Designing a nanobody against Tetratricopeptide TPR_2

The target is Tetratricopeptide TPR_2 from Methanomicrobiales, possibly one domain of it: MFWREIELNPEEPAIWDNLGDCYEMIGESEKAIEAYFRSIELGLEDPEVYMRLADLLISQGDYEESLELFDLIITMTPDDAEVWKVRADILYELSRYSEALESVNTG

The starting nanobody, numbered sequentially along its chain: QVQLVESGGGSVQAGGSLRLSCAASGNISSFKAMGWFRQGPGKEREGVASILISHGITYYTDSVKGRFTISQDNAKNTIYLQMNSLKPEDTAMYFCAGSKRLKFPFLEPENYDYWGRGTQVTVSS

All structures and binding effects here are computer predictions, not measurements.

1. Q: What does Ile57Leu do in the binder's CDR2 loop? A: It brings a large predicted loss. Ile57 rests against the target's Glu34 and Phe37, while the leucine variant cannot be placed reliably. The two side chains are equally large and greasy but branch at different points, so shape may matter here.

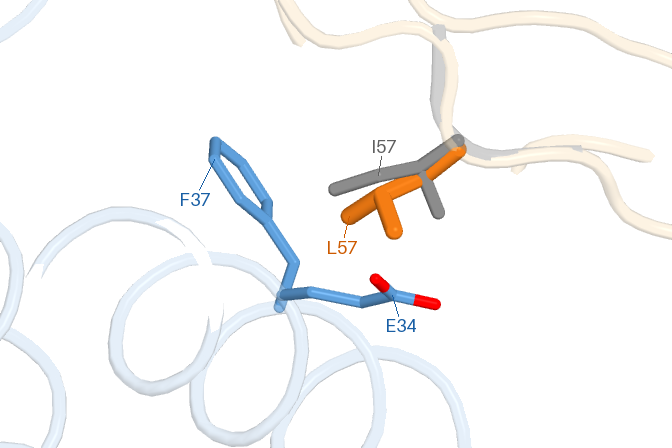
Ile57Leu overlaid on the earlier pose near target Glu34 and Phe37, with the old side chain gray, the new one orange and target residues blue. In every panel, a dashed line is a polar contact in that particular model; some don't hold up in repeat predictions, and the text doesn't count them.

2. Q: And Ile57Lys, at the same position? A: This is predicted to weaken binding greatly. Lysine could in principle pair with the target's Glu34, but no dependable pose emerges. A flexible, charged chain is probably a poor substitute for isoleucine against the target's Phe37 ring.

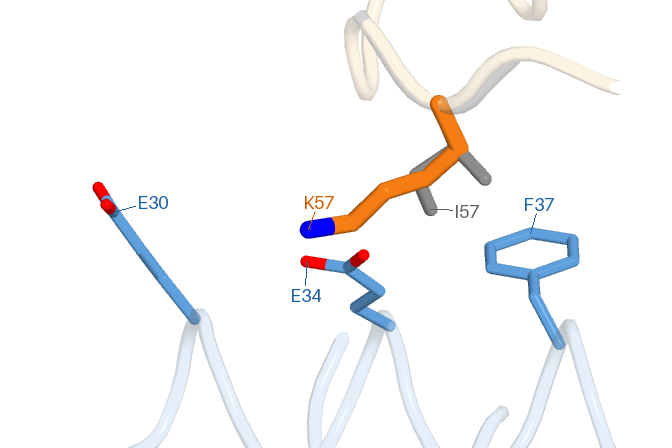
Ile57Lys overlaid on the earlier pose, with target Glu30, Glu34 and Phe37.

3. Q: How does Phe104Leu fare in CDR3? A: The result is a predicted loss. Phe104 lies against a hydrophobic patch formed by the target's Phe37, Ile40 and Leu72. The smaller leucine may cover this patch less fully, though the variant's placement is too uncertain to show it.

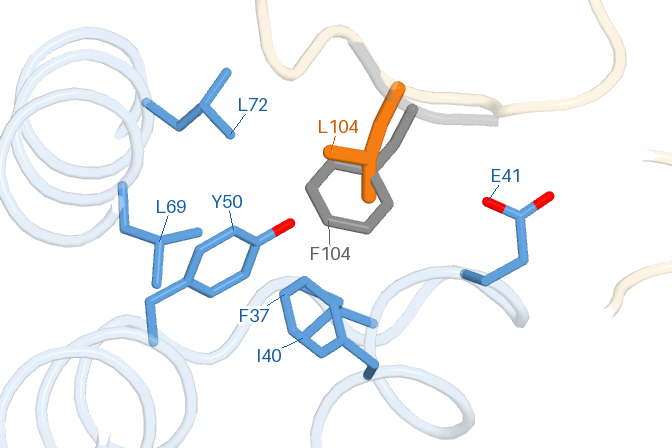
Phe104Leu with target Phe37, Ile40, Glu41, Tyr50, Leu69 and Leu72.

4. Q: What follows from His55Trp in CDR2 with Leu102His and Phe106Lys in CDR3? A: A large predicted loss follows. In the starting design, His55 touches target Phe37 and hydrogen-bonds to Glu65, Leu102 contacts target Phe37, Glu65 and Leu69, and Phe106 leans on target Glu41. With all of them changed and no reliable pose, no one change can be blamed.

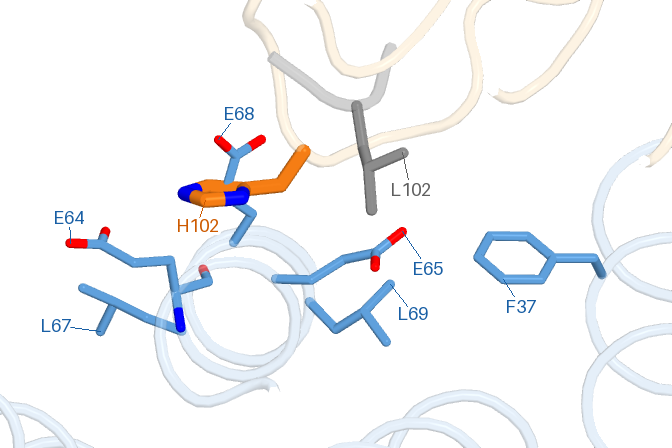
Leu102His overlaid on the earlier pose, near target Phe37, Glu65, Glu68 and Leu69.

5. Q: What about Ile57Val, Phe104Tyr and Phe106Arg together? A: They are predicted to weaken binding sharply, and the complex is left uncertain. Valine trims a side chain touching the target's Phe37, tyrosine brings a hydroxyl toward the hydrophobic patch, and arginine adds charge near the target's Glu41. Their separate effects are unknown.

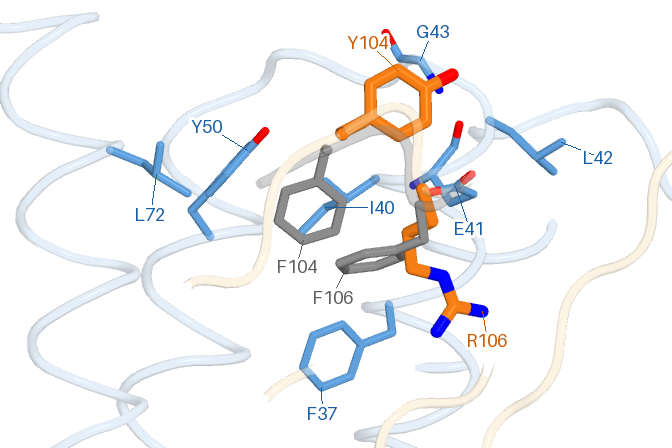
Phe104Tyr and Phe106Arg overlaid on the earlier pose, near target Phe37, Ile40, Glu41 and Leu72.

6. Q: What happens with Tyr59Phe in CDR2 plus Phe104Tyr? A: The predicted loss is large. Tyr59, which sits against the target's Glu41, gives up a hydroxyl while position 104 acquires one. Burying a polar group without a partner can be costly, but the variant has no trustworthy pose and neither change is tested alone.

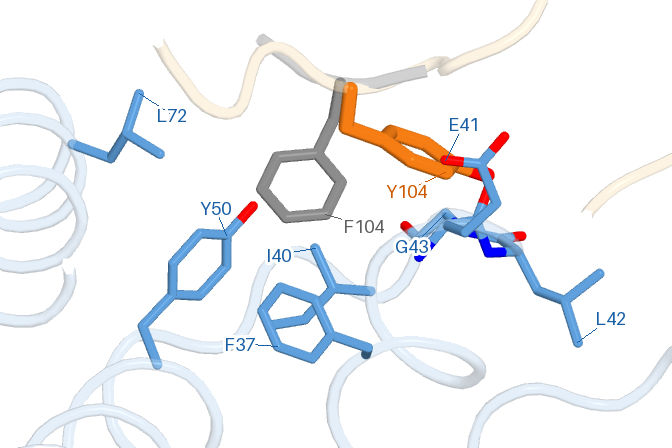
Phe104Tyr overlaid on the earlier pose, near target Phe37, Ile40, Tyr50 and Leu72.

7. Q: How does Phe104Asn compare with the best design so far? A: It shows a large predicted loss, with no settled pose. A small polar amide replaces the ring that covers the target's Phe37, Ile40 and Leu72. Leucine cost less here, suggesting that hydrophobic character matters as well as size.

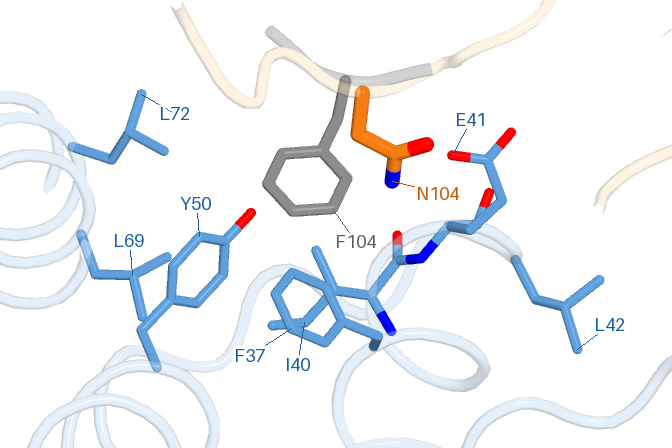
Phe104Asn overlaid on the earlier pose, near target Phe37, Ile40, Leu69 and Leu72.

8. Q: What comes of His55Arg, Arg101Asn and Leu102Tyr? A: The set is predicted to weaken binding. It replaces the histidine bonded to target Glu65, shortens the CDR3 arginine lying against target Glu68, and puts a bulky ring where leucine meets target Leu69. Any of these could contribute, and the new contacts cannot be established.

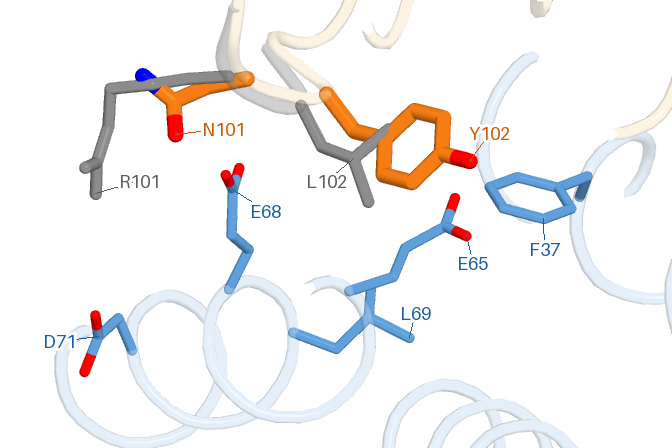
Leu102Tyr and Arg101Asn overlaid on the earlier pose, near target Phe37, Glu65, Glu68, Leu69 and Asp71.

9. Q: What is the effect of Phe104Pro with Phe106Met? A: It is a large predicted loss, and the binder's position becomes unclear. Proline removes the ring from the target's hydrophobic patch and restricts the loop's backbone. Given the earlier results at 104, it is the likelier cause, although methionine arrives beside the target's Glu41 at the same time.

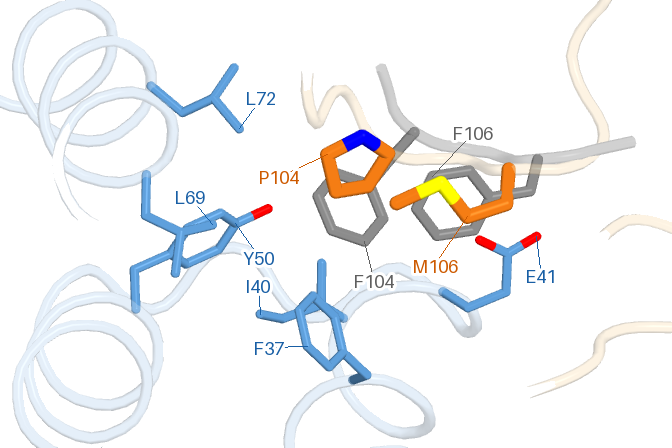
Phe104Pro and Phe106Met with target Phe37, Ile40, Glu41, Tyr50, Leu69 and Leu72.

10. Q: How do Lys100Asn, Leu102Ile and Leu107Tyr work out in CDR3? A: They are predicted to weaken binding considerably. Lys100 and Leu107 only graze the target's Glu68 and Glu41, respectively, whereas Leu102 has close side-chain contacts and a backbone hydrogen bond to Glu68. Isoleucine's branch near the backbone might disturb that fit, but no firm pose confirms it. The starting design remains the best so far.

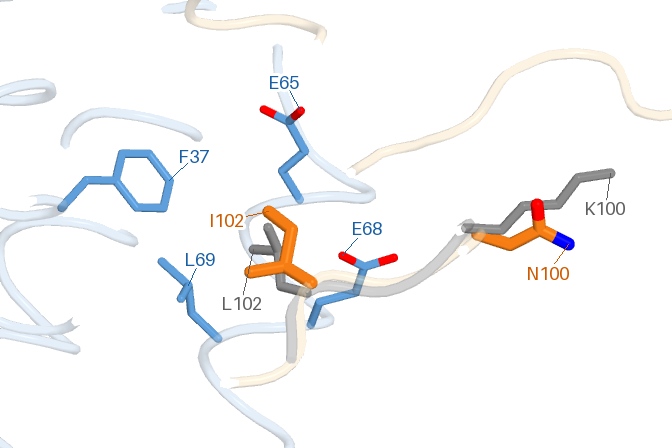
Leu102Ile and Lys100Asn with target Phe37, Glu65, Glu68 and Leu69.

11. Q: What do His55Tyr, Lys103Arg and Phe106Asn do together? A: They yield a predicted gain, and all are carried forward. Tyr55 keeps histidine's contact with the target's Phe37 and Glu65, reaches its Ile33 and Leu57, and hydrogen-bonds to its Asp62 instead of Glu65. Asn106 retains the backbone hydrogen bond to target Glu41 and adds one from its side chain. Arg103, like lysine, makes no lasting contact. Elsewhere, binder Lys32 forms a salt bridge with target Glu65 and the backbone of binder Leu107 bonds to Glu41, while Leu102 leaves target Phe37. Tyrosine's longer reach plausibly helps, but the credit cannot be divided.

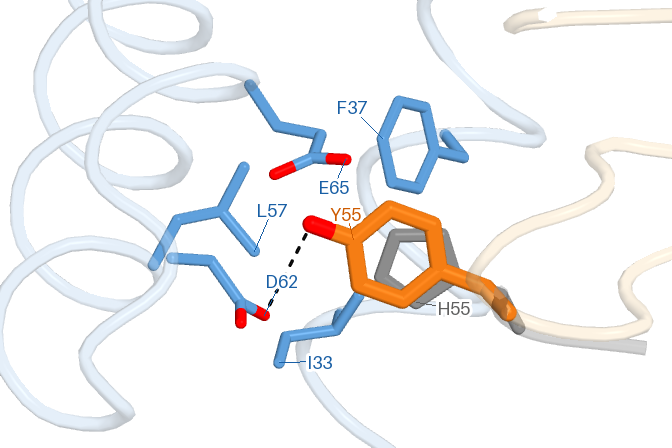
His55Tyr with target Ile33, Phe37, Leu57, Asp62 and Glu65.

12. Q: What does Ala33Ile do in CDR1? A: It is predicted to strengthen binding and joins the best design so far. Neither side chain touches the target steadily. Binder Asn106 now nestles against target Glu41, and binder Leu102 loses contact with target Glu65. These shifts do not clearly explain the result, though the larger side chain may support the loops from within.

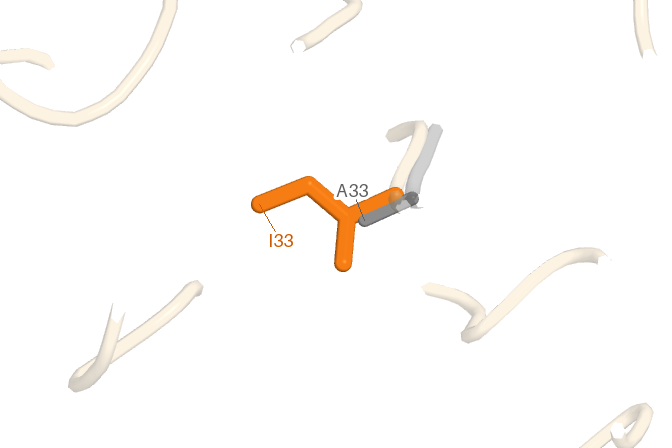
Ala33Ile, with no target residue close enough to draw.

13. Q: How does CDR2 respond to Ser54Ala, Tyr55Arg and Tyr59Phe? A: Predicted binding is about unchanged, and the changes are not kept. Ala54 loses serine's hydrogen bond to target Glu65. Arg55 trades contact with the target's Phe37 and Leu57 for salt bridges to its Glu30, Asp62 and Glu65. Phe59 stays against target Arg38 and Glu41 and adds Phe37. Meanwhile, binder Lys32 and Arg101 lose their salt bridges to target Glu65 and Glu68, respectively, so the new contacts may merely offset the lost ones.

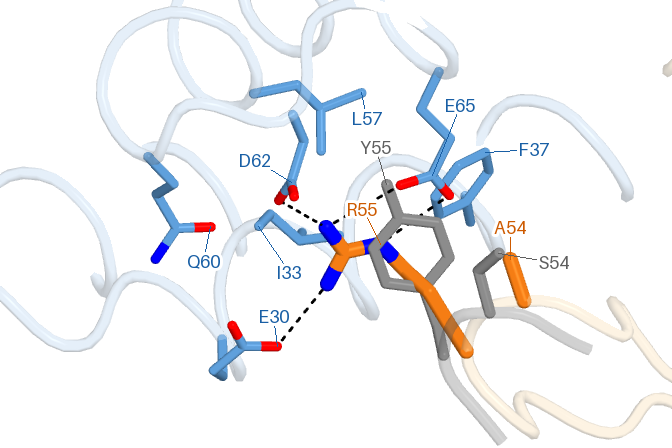
Tyr55Arg and Ser54Ala near target Glu30, Ile33, Phe37, Leu57, Asp62 and Glu65.

14. Q: What results from Ser54Tyr, Arg101Ser and Phe104Leu? A: There is little predicted difference, so the best design so far stands. Ser101 gives up arginine's salt bridges to the target's Glu68 and Asp71, and Leu104 keeps only Ile40 of the hydrophobic patch. However, Tyr54 lies against target Asp62 and Glu65, moving its hydrogen bond to Asp62, and binder Leu102 reaches target Leu72. Those contacts, or the changes already kept, may cushion the leucine that was costly alone in trial 3.

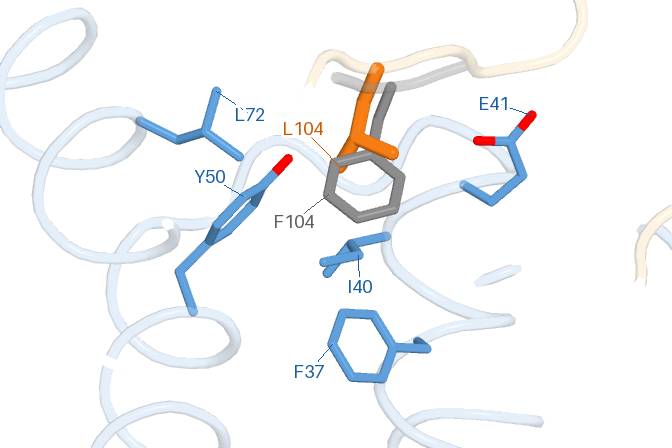
Phe104Leu with target Phe37, Ile40, Glu41, Tyr50 and Leu72.

15. Q: What does Leu102Asp do by itself? A: It causes a large predicted loss and leaves no credible pose. Leu102 sits against the target's Glu68 and Leu69, with its backbone bonded to Glu68. Aspartate removes hydrophobic surface and brings negative charge toward the target's Glu64, Glu65 and Glu68, which probably repel it.

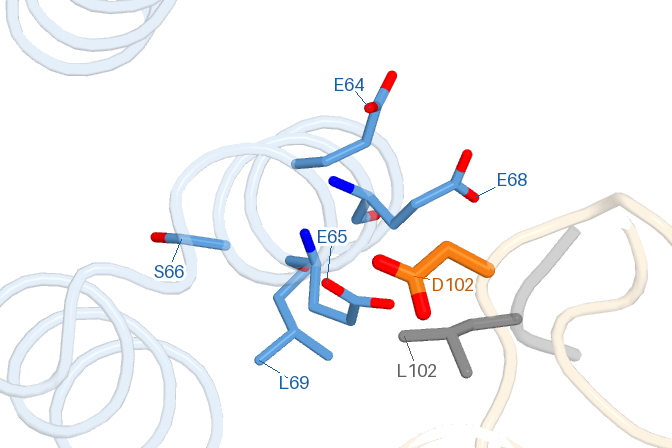
Leu102Asp overlaid on the earlier pose, with target Glu64, Glu65, Ser66, Glu68 and Leu69.

16. Q: How does Tyr55Trp fare? A: It is predicted to weaken binding. Tryptophan preserves tyrosine's contacts with the target's Phe37, Leu57, Asp62 and Glu65, including a hydrogen bond to Asp62. Farther away, salt bridges disappear between binder Arg101 and target Asp71, and between binder framework Lys65 and target Glu11. The bulkier ring may shift the whole nanobody a little.

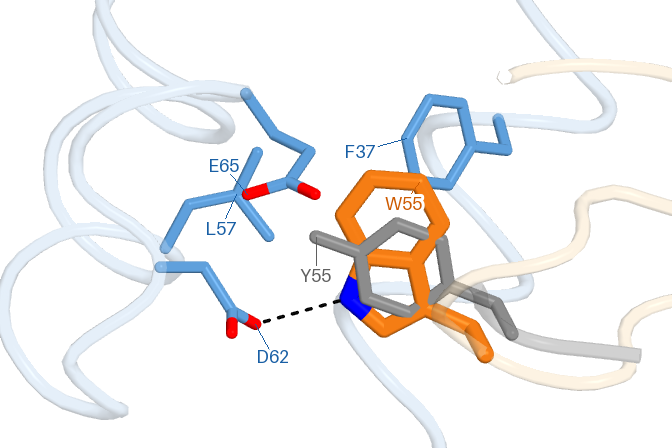
Tyr55Trp with target Phe37, Leu57, Asp62 and Glu65.

17. Q: What happens when Tyr55Arg is paired with Leu102Ile? A: The pair gives a large predicted loss and cannot be positioned with confidence. It alters both the ring against target Phe37 and Leu57 and the leucine against target Leu69. Arg55 was tolerated in trial 13, while Ile102 also figured in the loss in trial 10, so suspicion falls on isoleucine without proving the case.

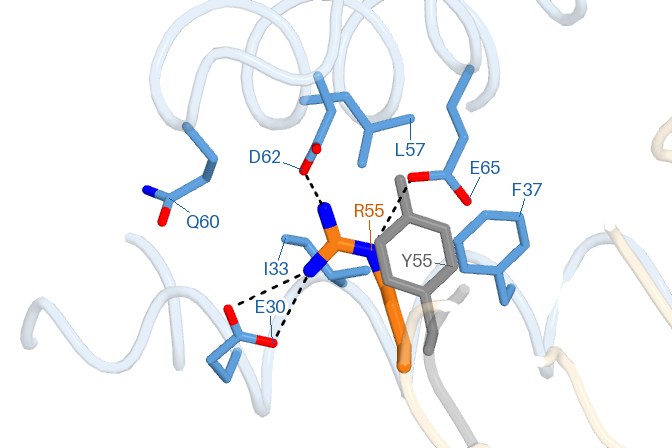
Tyr55Arg near target Glu30, Ile33, Phe37, Leu57, Asp62 and Glu65.

18. Q: What do Ser99Asn and Asn106Met do in CDR3? A: They produce a predicted gain, and both are kept. Position 99 has no stable target contact before or after. Met106 drops asparagine's side-chain hydrogen bond to target Glu41 but still rests against it and keeps the backbone bond. Binder Thr58 loses a backbone hydrogen bond to target Arg38. The contacts do not explain the improvement, but the side-chain bond at 106 appears dispensable.

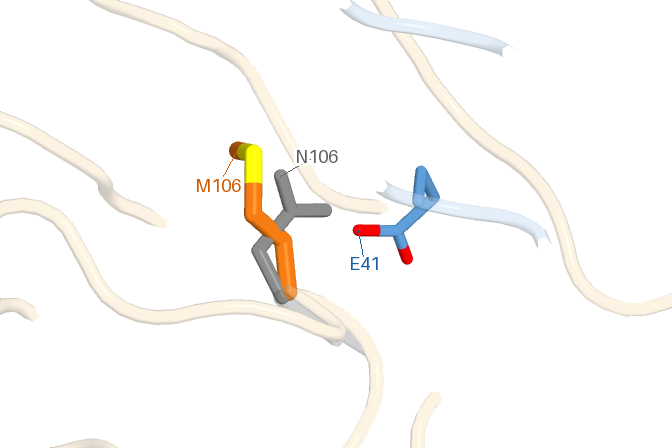
Asn106Met with target Glu41.

The best design overall comes from trial 18 and differs from the start by Ala33Ile, His55Tyr, Ser99Asn, Lys103Arg and Phe106Met. It shows a large predicted gain over the start, with a moderately confident interface.

Its sequence is: QVQLVESGGGSVQAGGSLRLSCAASGNISSFKIMGWFRQGPGKEREGVASILISYGITYYTDSVKGRFTISQDNAKNTIYLQMNSLKPEDTAMYFCAGNKRLRFPMLEPENYDYWGRGTQVTVSS

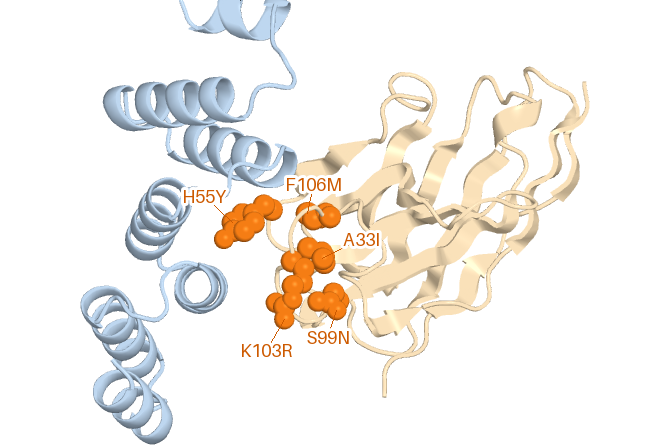
The whole final complex, with the target pale blue, the binder pale orange and side chains that differ from the start as orange spheres.

The predictions favor a binder that covers the target's hydrophobic helical surface and pairs with the acidic residues around it. Binder Leu52, Tyr55, Ile57 and Phe104 surround target Phe37, with Phe104 extending to target Ile40 and Leu72, and binder Leu102 covering target Leu69. Isoleucine is preferred at 57, leucine at 102 and phenylalanine at 104. At 55, tyrosine offers both a ring for packing and a hydroxyl for target Asp62.

Around this core, the favored design uses positive side chains: Lys32 for target Glu65, Arg101 for target Glu68 and Asp71, and Lys65 for target Glu11. Binder Ser54 hydrogen-bonds to target Glu65, and binder Tyr59 to the backbone of target Phe37. The binder's backbone at 106 and 107 holds target Glu41, with either asparagine or methionine accommodated at 106. Isoleucine at binder position 33 is favored even without direct contact.

The predictions argue against leucine or lysine at 57, a small polar residue at 104, negative charge at 102 and tryptophan in place of Tyr55. Although this target is acidic, they give no sign that positive charge improves on a well-fitted hydrophobic contact.